# Variants of an antibody Fv against a PadR-family regulator

The target was a PadR-family DNA-binding transcriptional regulator from Bacteroidota.

Target sequence: MYSKELLKGTLSVIVLNILAENGRMYGYEIFQKVKELSDGKILLKDGSLYPALQKMKKEGLLTCEEVYIGKRIRKYYLLTKKGKEEKVHYLEELQDFIATISKVINPQLKIS

Starting Fv, numbered sequentially along each chain: VH: QITLKESGPTLVKPTQTLTLTCTVSGFSVSSATIHWIRQPPGKALEWLGVIWVGGEKFYNAAFMSRLTITKDNSKNQVVLTMNNMDPVDTATYYCARELGSLFAFDYWGQGTLVTVSS VL: DIQMTQSPSSLSASVGDRVTITCKASQDVRKLLAWYQQKPGKAPKLLIYDASKRHTGVPDRFSGSGYGTDFTFTISSLQPEDIATYFCQQLRKYPFTFGQGTKLEIK

All structures and effects described here came from computational prediction, and none was measured.

Step 1. Heavy-chain Ser101Asp, in CDR-H3, was predicted to be deleterious. The serine had rested against target Arg24, and their backbones had shared a hydrogen bond. With aspartate, the Fv could not be placed reliably on the target, so there were no new contacts to interpret. A nearby arginine was evidently not enough to make an acid suitable here.

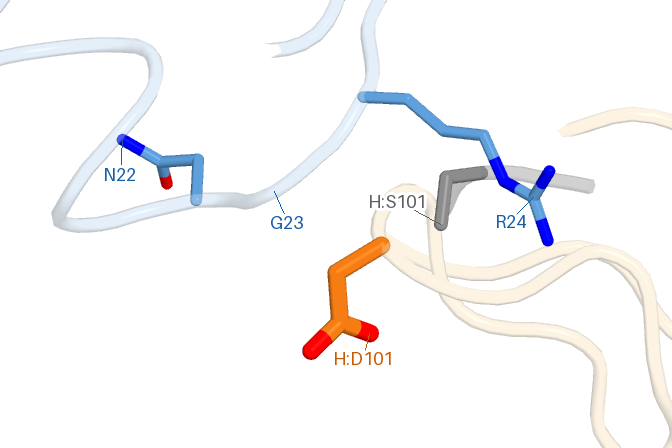
Heavy-chain Ser101Asp, with the old binder laid onto the new pose, the old side chain gray, the new one orange, and target Asn22, Gly23 and Arg24 blue. Only one of the repeated predictions is pictured each time, with dashes for its possible hydrogen bonds; the text follows the consensus of the predictions, so the two can differ.

Step 2. Heavy-chain Trp52Met, in CDR-H2, was predicted to be neutral. Tryptophan had packed against target Tyr26, Ile69 and Arg74, and methionine kept all but Ile69. A flexible hydrophobic side chain apparently could do much of the ring's work. Like every swap that brought no gain, it was not carried forward.

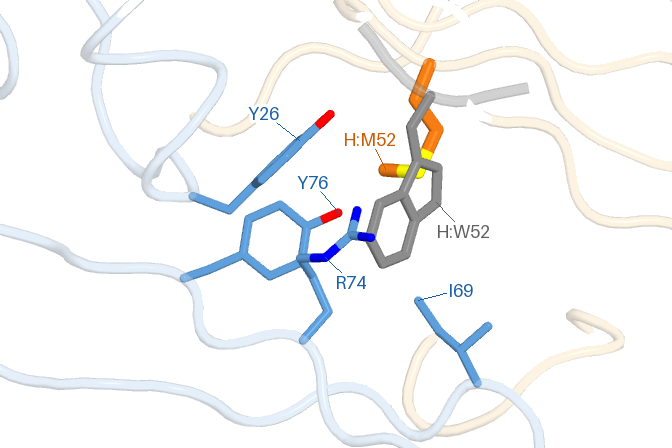
Heavy-chain Trp52Met beside target Tyr26, Ile69, Arg74 and Tyr76.

Step 3. Heavy-chain Gly100Arg, in CDR-H3, left predicted binding about the same. Glycine had only grazed target Arg24, Glu29 and Tyr76, whereas arginine lay against Glu29 and formed a salt bridge with it. Meanwhile, heavy-chain Val53 lost its backbone hydrogen bond to target Tyr26 and its contact with target Gln32, which may have offset the new charge pair.

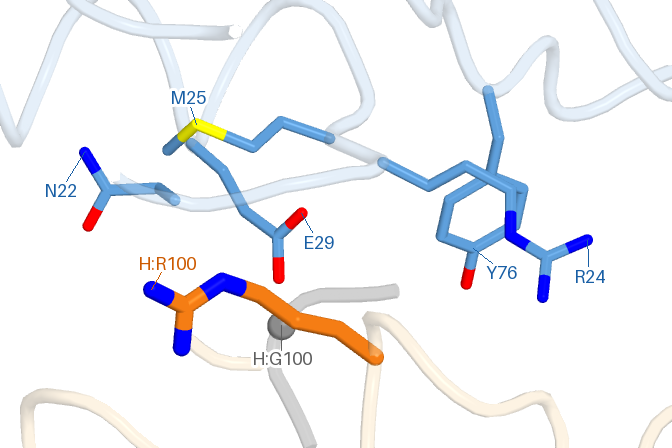
Heavy-chain Gly100Arg with target Arg24, Glu29 and Tyr76.

Step 4. Light-chain Leu32Asp, in CDR-L1, gave a far poorer predicted binder. Leucine had made only glancing contact with target Arg24, Glu65 and Glu66, yet the variant had no dependable binding pose. One plausible reason was repulsion between the new carboxylate and the two glutamates.

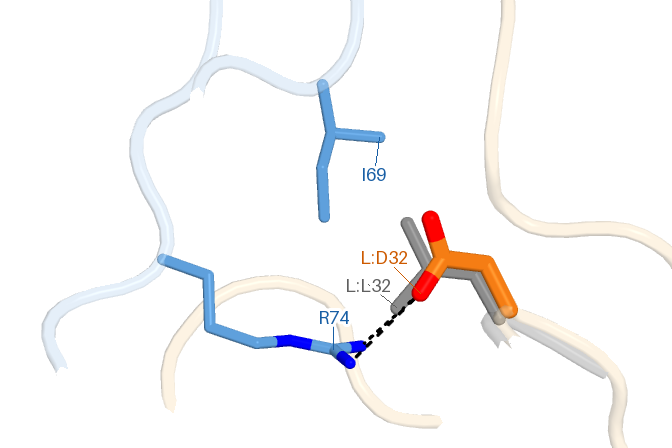
Light-chain Leu32Asp, with the old binder laid onto the new pose and target Ile69 and Arg74 drawn.

Step 5. Light-chain Asp50Gln, in CDR-L2, was predicted to be tolerated, without gain. The salt bridge to target Arg24 became a hydrogen bond, suggesting that an uncharged polar partner could serve. In the heavy chain, Glu56 gained a salt bridge to target Arg74, Phe58 gained contact with target Gly70, and Val53 lost its backbone hydrogen bond to target Tyr26.

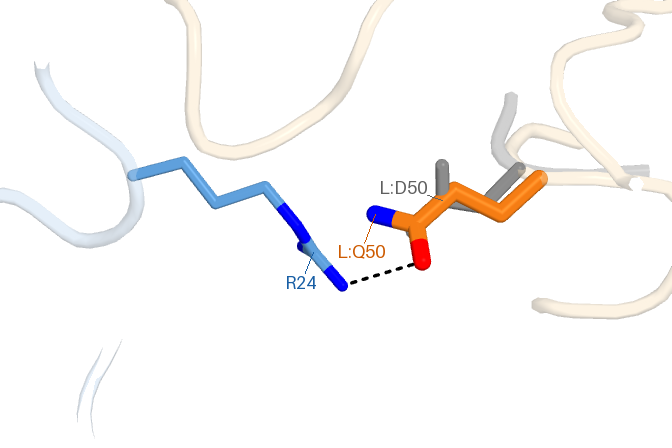
Light-chain Asp50Gln beside target Arg24.

Step 6. With light-chain Tyr94Ala, in CDR-L3, the modelled interface improved greatly. Alanine kept the backbone-to-backbone hydrogen bond with target Tyr68 but gave up the ring's packing against target Ile69. The three heavy-chain contact changes of step 5 recurred, but they had brought no benefit there, so the contacts did not readily explain the gain. Perhaps the bulky tyrosine had crowded the loop where it met the target strand. This variant became the working design.

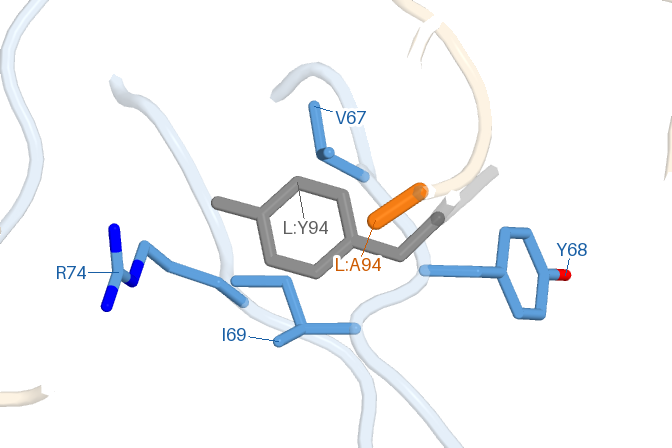
Light-chain Tyr94Ala with target Val67, Tyr68, Ile69 and Arg74.

Step 7. Heavy-chain Val53Pro, in CDR-H2, made little difference to predicted binding. In the working design, valine touched target Tyr28 and Gln32, while proline touched only Tyr28. The loop seemed to accept a more rigid residue, and the Gln32 contact appeared dispensable.

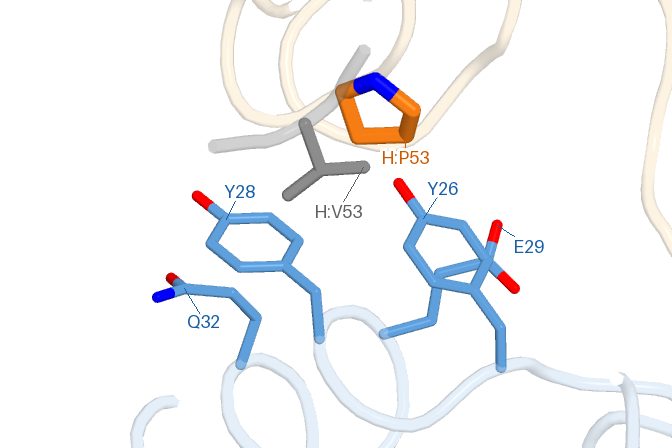
Heavy-chain Val53Pro near target Tyr26, Tyr28, Glu29 and Gln32.

Step 8. Heavy-chain Ser101Asp and Phe103Ser, together in CDR-H3, were predicted to be severely damaging. Ser101 had lain against target Gly23, and Phe103 against target Arg24, Val67 and Tyr76. No trustworthy pose emerged for the variant. Removing a large hydrophobic side chain may have compounded the harm seen with aspartate in step 1, although Phe103Ser was never tried alone.

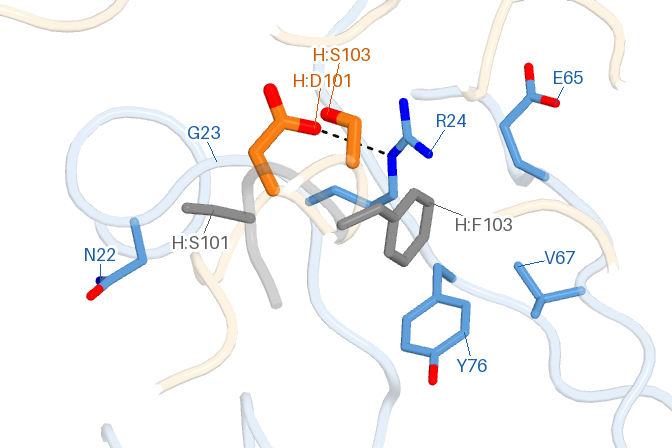
Heavy-chain Ser101Asp and Phe103Ser with target Gly23, Arg24, Val67 and Tyr76.

Step 9. Heavy-chain Phe58Trp, in CDR-H2, was neutral in the prediction. Both aromatic side chains covered target Ile69 and Gly70. The larger ring found no additional partner, so phenylalanine was probably already big enough for this patch.

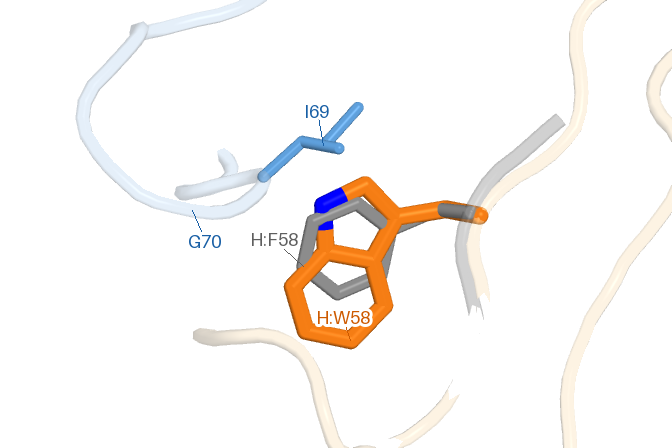
Heavy-chain Phe58Trp beside target Ile69 and Gly70.

Step 10. After light-chain Arg30Tyr and Leu32Tyr, both in CDR-L1, predicted binding was weaker. Both original residues had packed against target Glu65, with Arg30 also forming a salt bridge. Tyr30 made no lasting contact, while Tyr32 kept the packing and added a hydrogen bond. Target Glu65 also exchanged its salt bridge with light-chain Arg92 for one with light-chain Lys31, and heavy-chain Ser31 gained a hydrogen bond to target Glu36. Reduced charge pairing may have contributed, but neither swap could be blamed alone, and both were dropped.

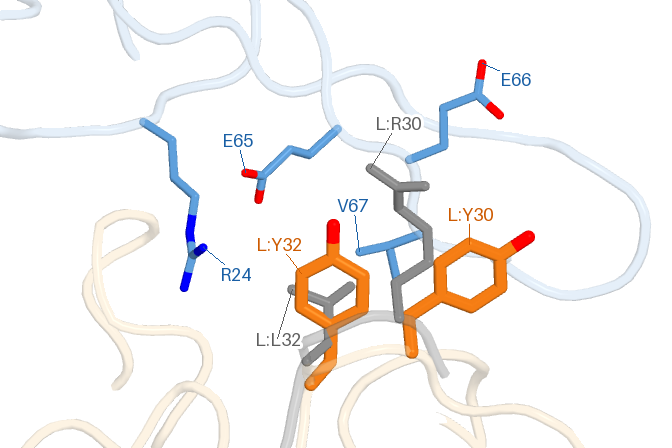
Light-chain Arg30Tyr and Leu32Tyr with target Arg24, Glu65, Glu66 and Val67.

Step 11. The modelled interface deteriorated with light-chain Asp50Gly. Aspartate had formed a salt bridge with target Arg24, and glycine offered no stable contact in its place. Since glutamine had been tolerated in step 5, this position seemed to need a polar side chain that reached the arginine, whether charged or not.

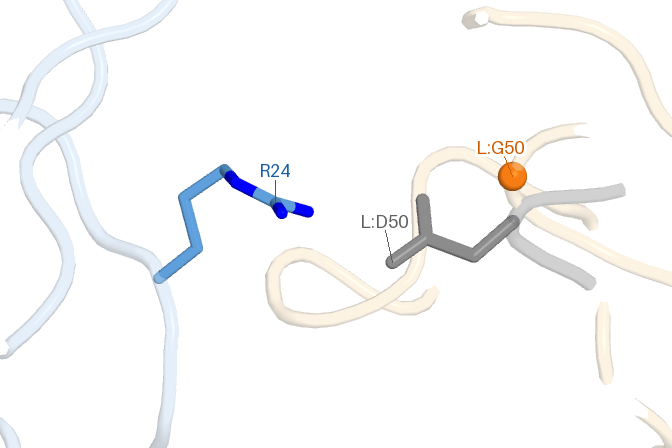
Light-chain Asp50Gly beside target Arg24.

Step 12. Heavy-chain Phe103Leu in CDR-H3 and light-chain Arg92Lys in CDR-L3 together gave a better predicted binder. Leucine retained the packing against target Arg24, Val67 and Tyr76. Lysine preserved arginine's target contacts: a salt bridge to Glu65, a hydrogen bond to the Glu66 backbone, and both backbone pairing and packing with Tyr68. The new contacts were hydrogen bonds from the backbones of heavy-chain Gly100 and Leu102 to target Arg24, suggesting that CDR-H3 had settled more snugly. The gain belonged to the pair, and both swaps entered the working design.

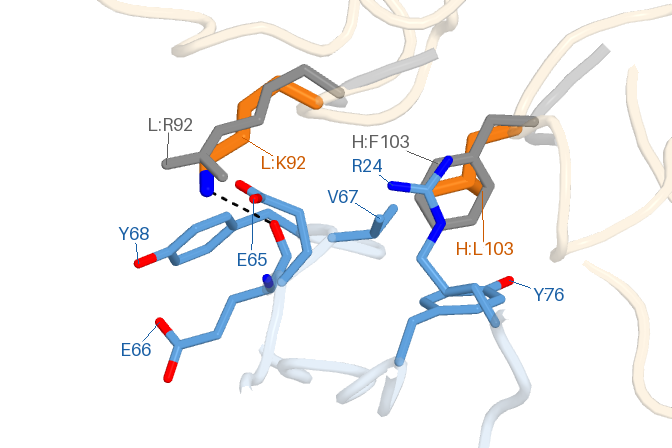
Heavy-chain Phe103Leu and light-chain Arg92Lys with target Arg24, Glu65, Val67, Tyr68 and Tyr76.

Step 13. Heavy-chain Val53Pro, tried on the updated working design, was again predicted to be neutral. Valine and proline each rested on target Tyr28. As in step 7, either compact nonpolar residue appeared adequate, and valine stayed.

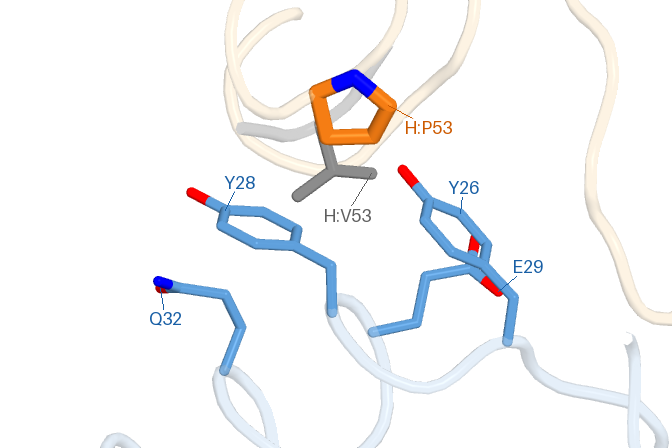
Heavy-chain Val53Pro with target Tyr26, Tyr28, Glu29 and Gln32.

Step 14. Light-chain Leu91Gln and Lys92Arg, in CDR-L3, left predicted binding essentially unchanged. Position 91 only brushed target Val67 with either residue, and arginine reproduced lysine's contacts with target Glu65, Glu66 and Tyr68. Heavy-chain Ser31 gained a hydrogen bond to target Glu36, and heavy-chain Val53 reached target Glu29. Restoring arginine at no cost hinted that heavy-chain Leu103 had mattered more in step 12, but the accompanying swap left this unproven.

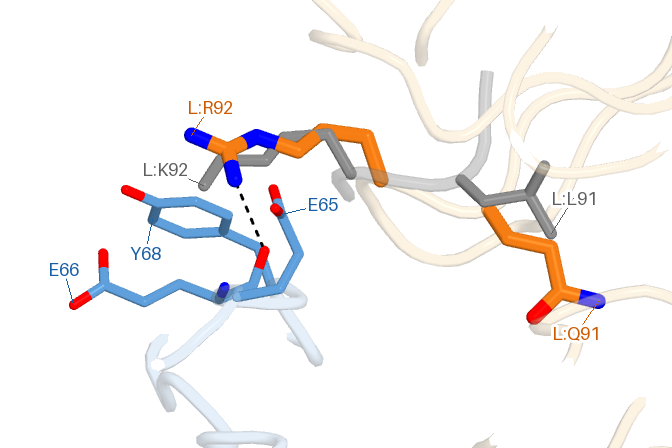
Light-chain Leu91Gln and Lys92Arg near target Glu65, Glu66 and Tyr68.

Step 15. Light-chain Arg30Lys, in CDR-L1, was predicted to be tolerated but no better. Lysine held neither arginine's packing nor its salt bridge with target Glu65. That glutamate also lost its contact with light-chain Leu32 and its bridge to light-chain Lys92, while gaining a bridge to light-chain Lys31. Neighbouring basic residues apparently could cover for one another, so lost salt bridges alone were unlikely to explain step 10.

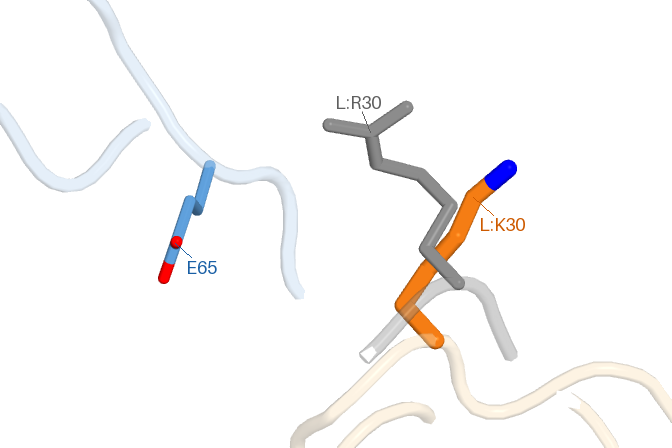
Light-chain Arg30Lys beside target Glu65.

Step 16. Heavy-chain Glu98Leu, in CDR-H3, produced a poorer predicted binder. Both residues made only marginal contact with target Tyr76, and light-chain Ala94 and Phe96 even gained packing against target Ile69. These contacts did not explain the loss. In the starting design, this glutamate had bonded to target Arg74 and Tyr76, so its polar surroundings may have suited leucine poorly.

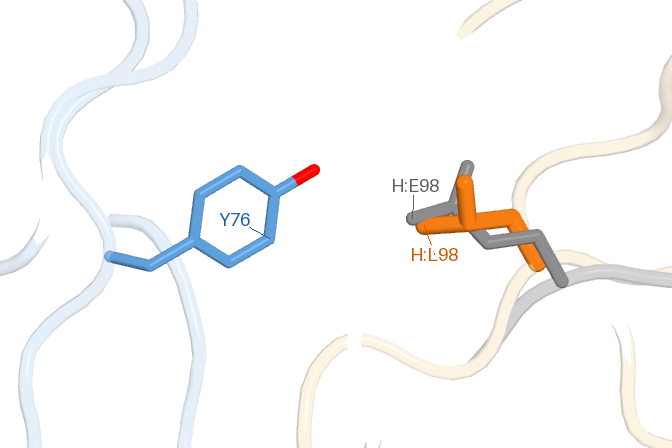
Heavy-chain Glu98Leu beside target Tyr76.

Step 17. Heavy-chain Gly100Ser, in CDR-H3, was predicted to be beneficial. Serine kept the backbone hydrogen bond to target Arg24, added a hydrogen bond to target Glu29 and packed against target Tyr76, although heavy-chain Trp52 lost contact with target Tyr26. Arginine had also reached Glu29 in step 3, on an earlier background and without benefit, so a small polar side chain may have fitted this space better. The swap was kept.

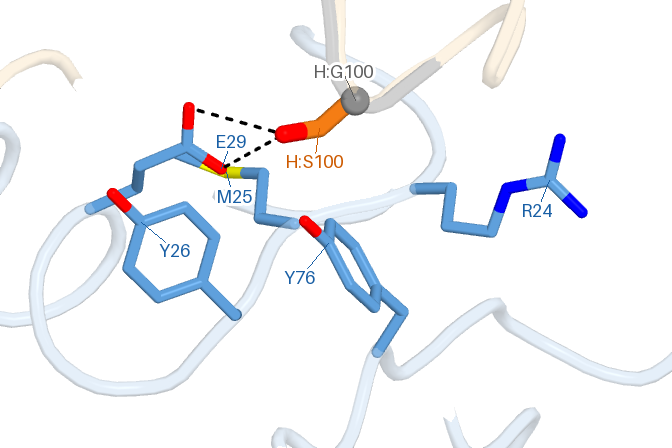
Heavy-chain Gly100Ser with target Arg24, Tyr26, Glu29 and Tyr76.

The best design overall combined heavy-chain Gly100Ser and Phe103Leu with light-chain Arg92Lys and Tyr94Ala. Its interface was modelled with confidence, and its predicted binding was far stronger than that of the starting Fv.

Final sequence: VH: QITLKESGPTLVKPTQTLTLTCTVSGFSVSSATIHWIRQPPGKALEWLGVIWVGGEKFYNAAFMSRLTITKDNSKNQVVLTMNNMDPVDTATYYCARELSSLLAFDYWGQGTLVTVSS VL: DIQMTQSPSSLSASVGDRVTITCKASQDVRKLLAWYQQKPGKAPKLLIYDASKRHTGVPDRFSGSGYGTDFTFTISSLQPEDIATYFCQQLKKAPFTFGQGTKLEIK

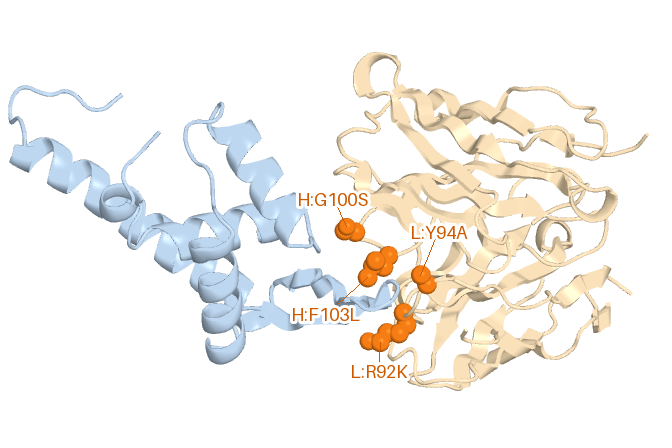
The whole final complex, with the target pale blue, the binder pale orange and side chains that differ from the start as orange spheres.

Taken together, the predictions favored a binder that gripped both the target's Arg24 loop and its strand from Glu65 to Ile69. Around Arg24, they favored serines at heavy-chain 100 and 101, backbone hydrogen bonds from heavy-chain 100 to 102, and a hydrophobic residue such as leucine at heavy-chain 103. Light-chain 50 was best served by a hydrogen-bond acceptor, either aspartate or glutamine.

Along the strand, the predictions favored backbone pairing of light-chain 92 and 94 with target Tyr68, with a basic side chain at 92, a small one at 94, and positive charge in CDR-L1 near target Glu65. Large hydrophobic residues at heavy-chain 52 and 58 and light-chain 96 supplied packing, while heavy-chain Glu56 paired with target Arg72 and Arg74. The predictions disfavored aspartate at heavy-chain 101 or light-chain 32, leucine at heavy-chain 98, glycine at light-chain 50, tyrosine at light-chain 94, and paired tyrosines at light-chain 30 and 32.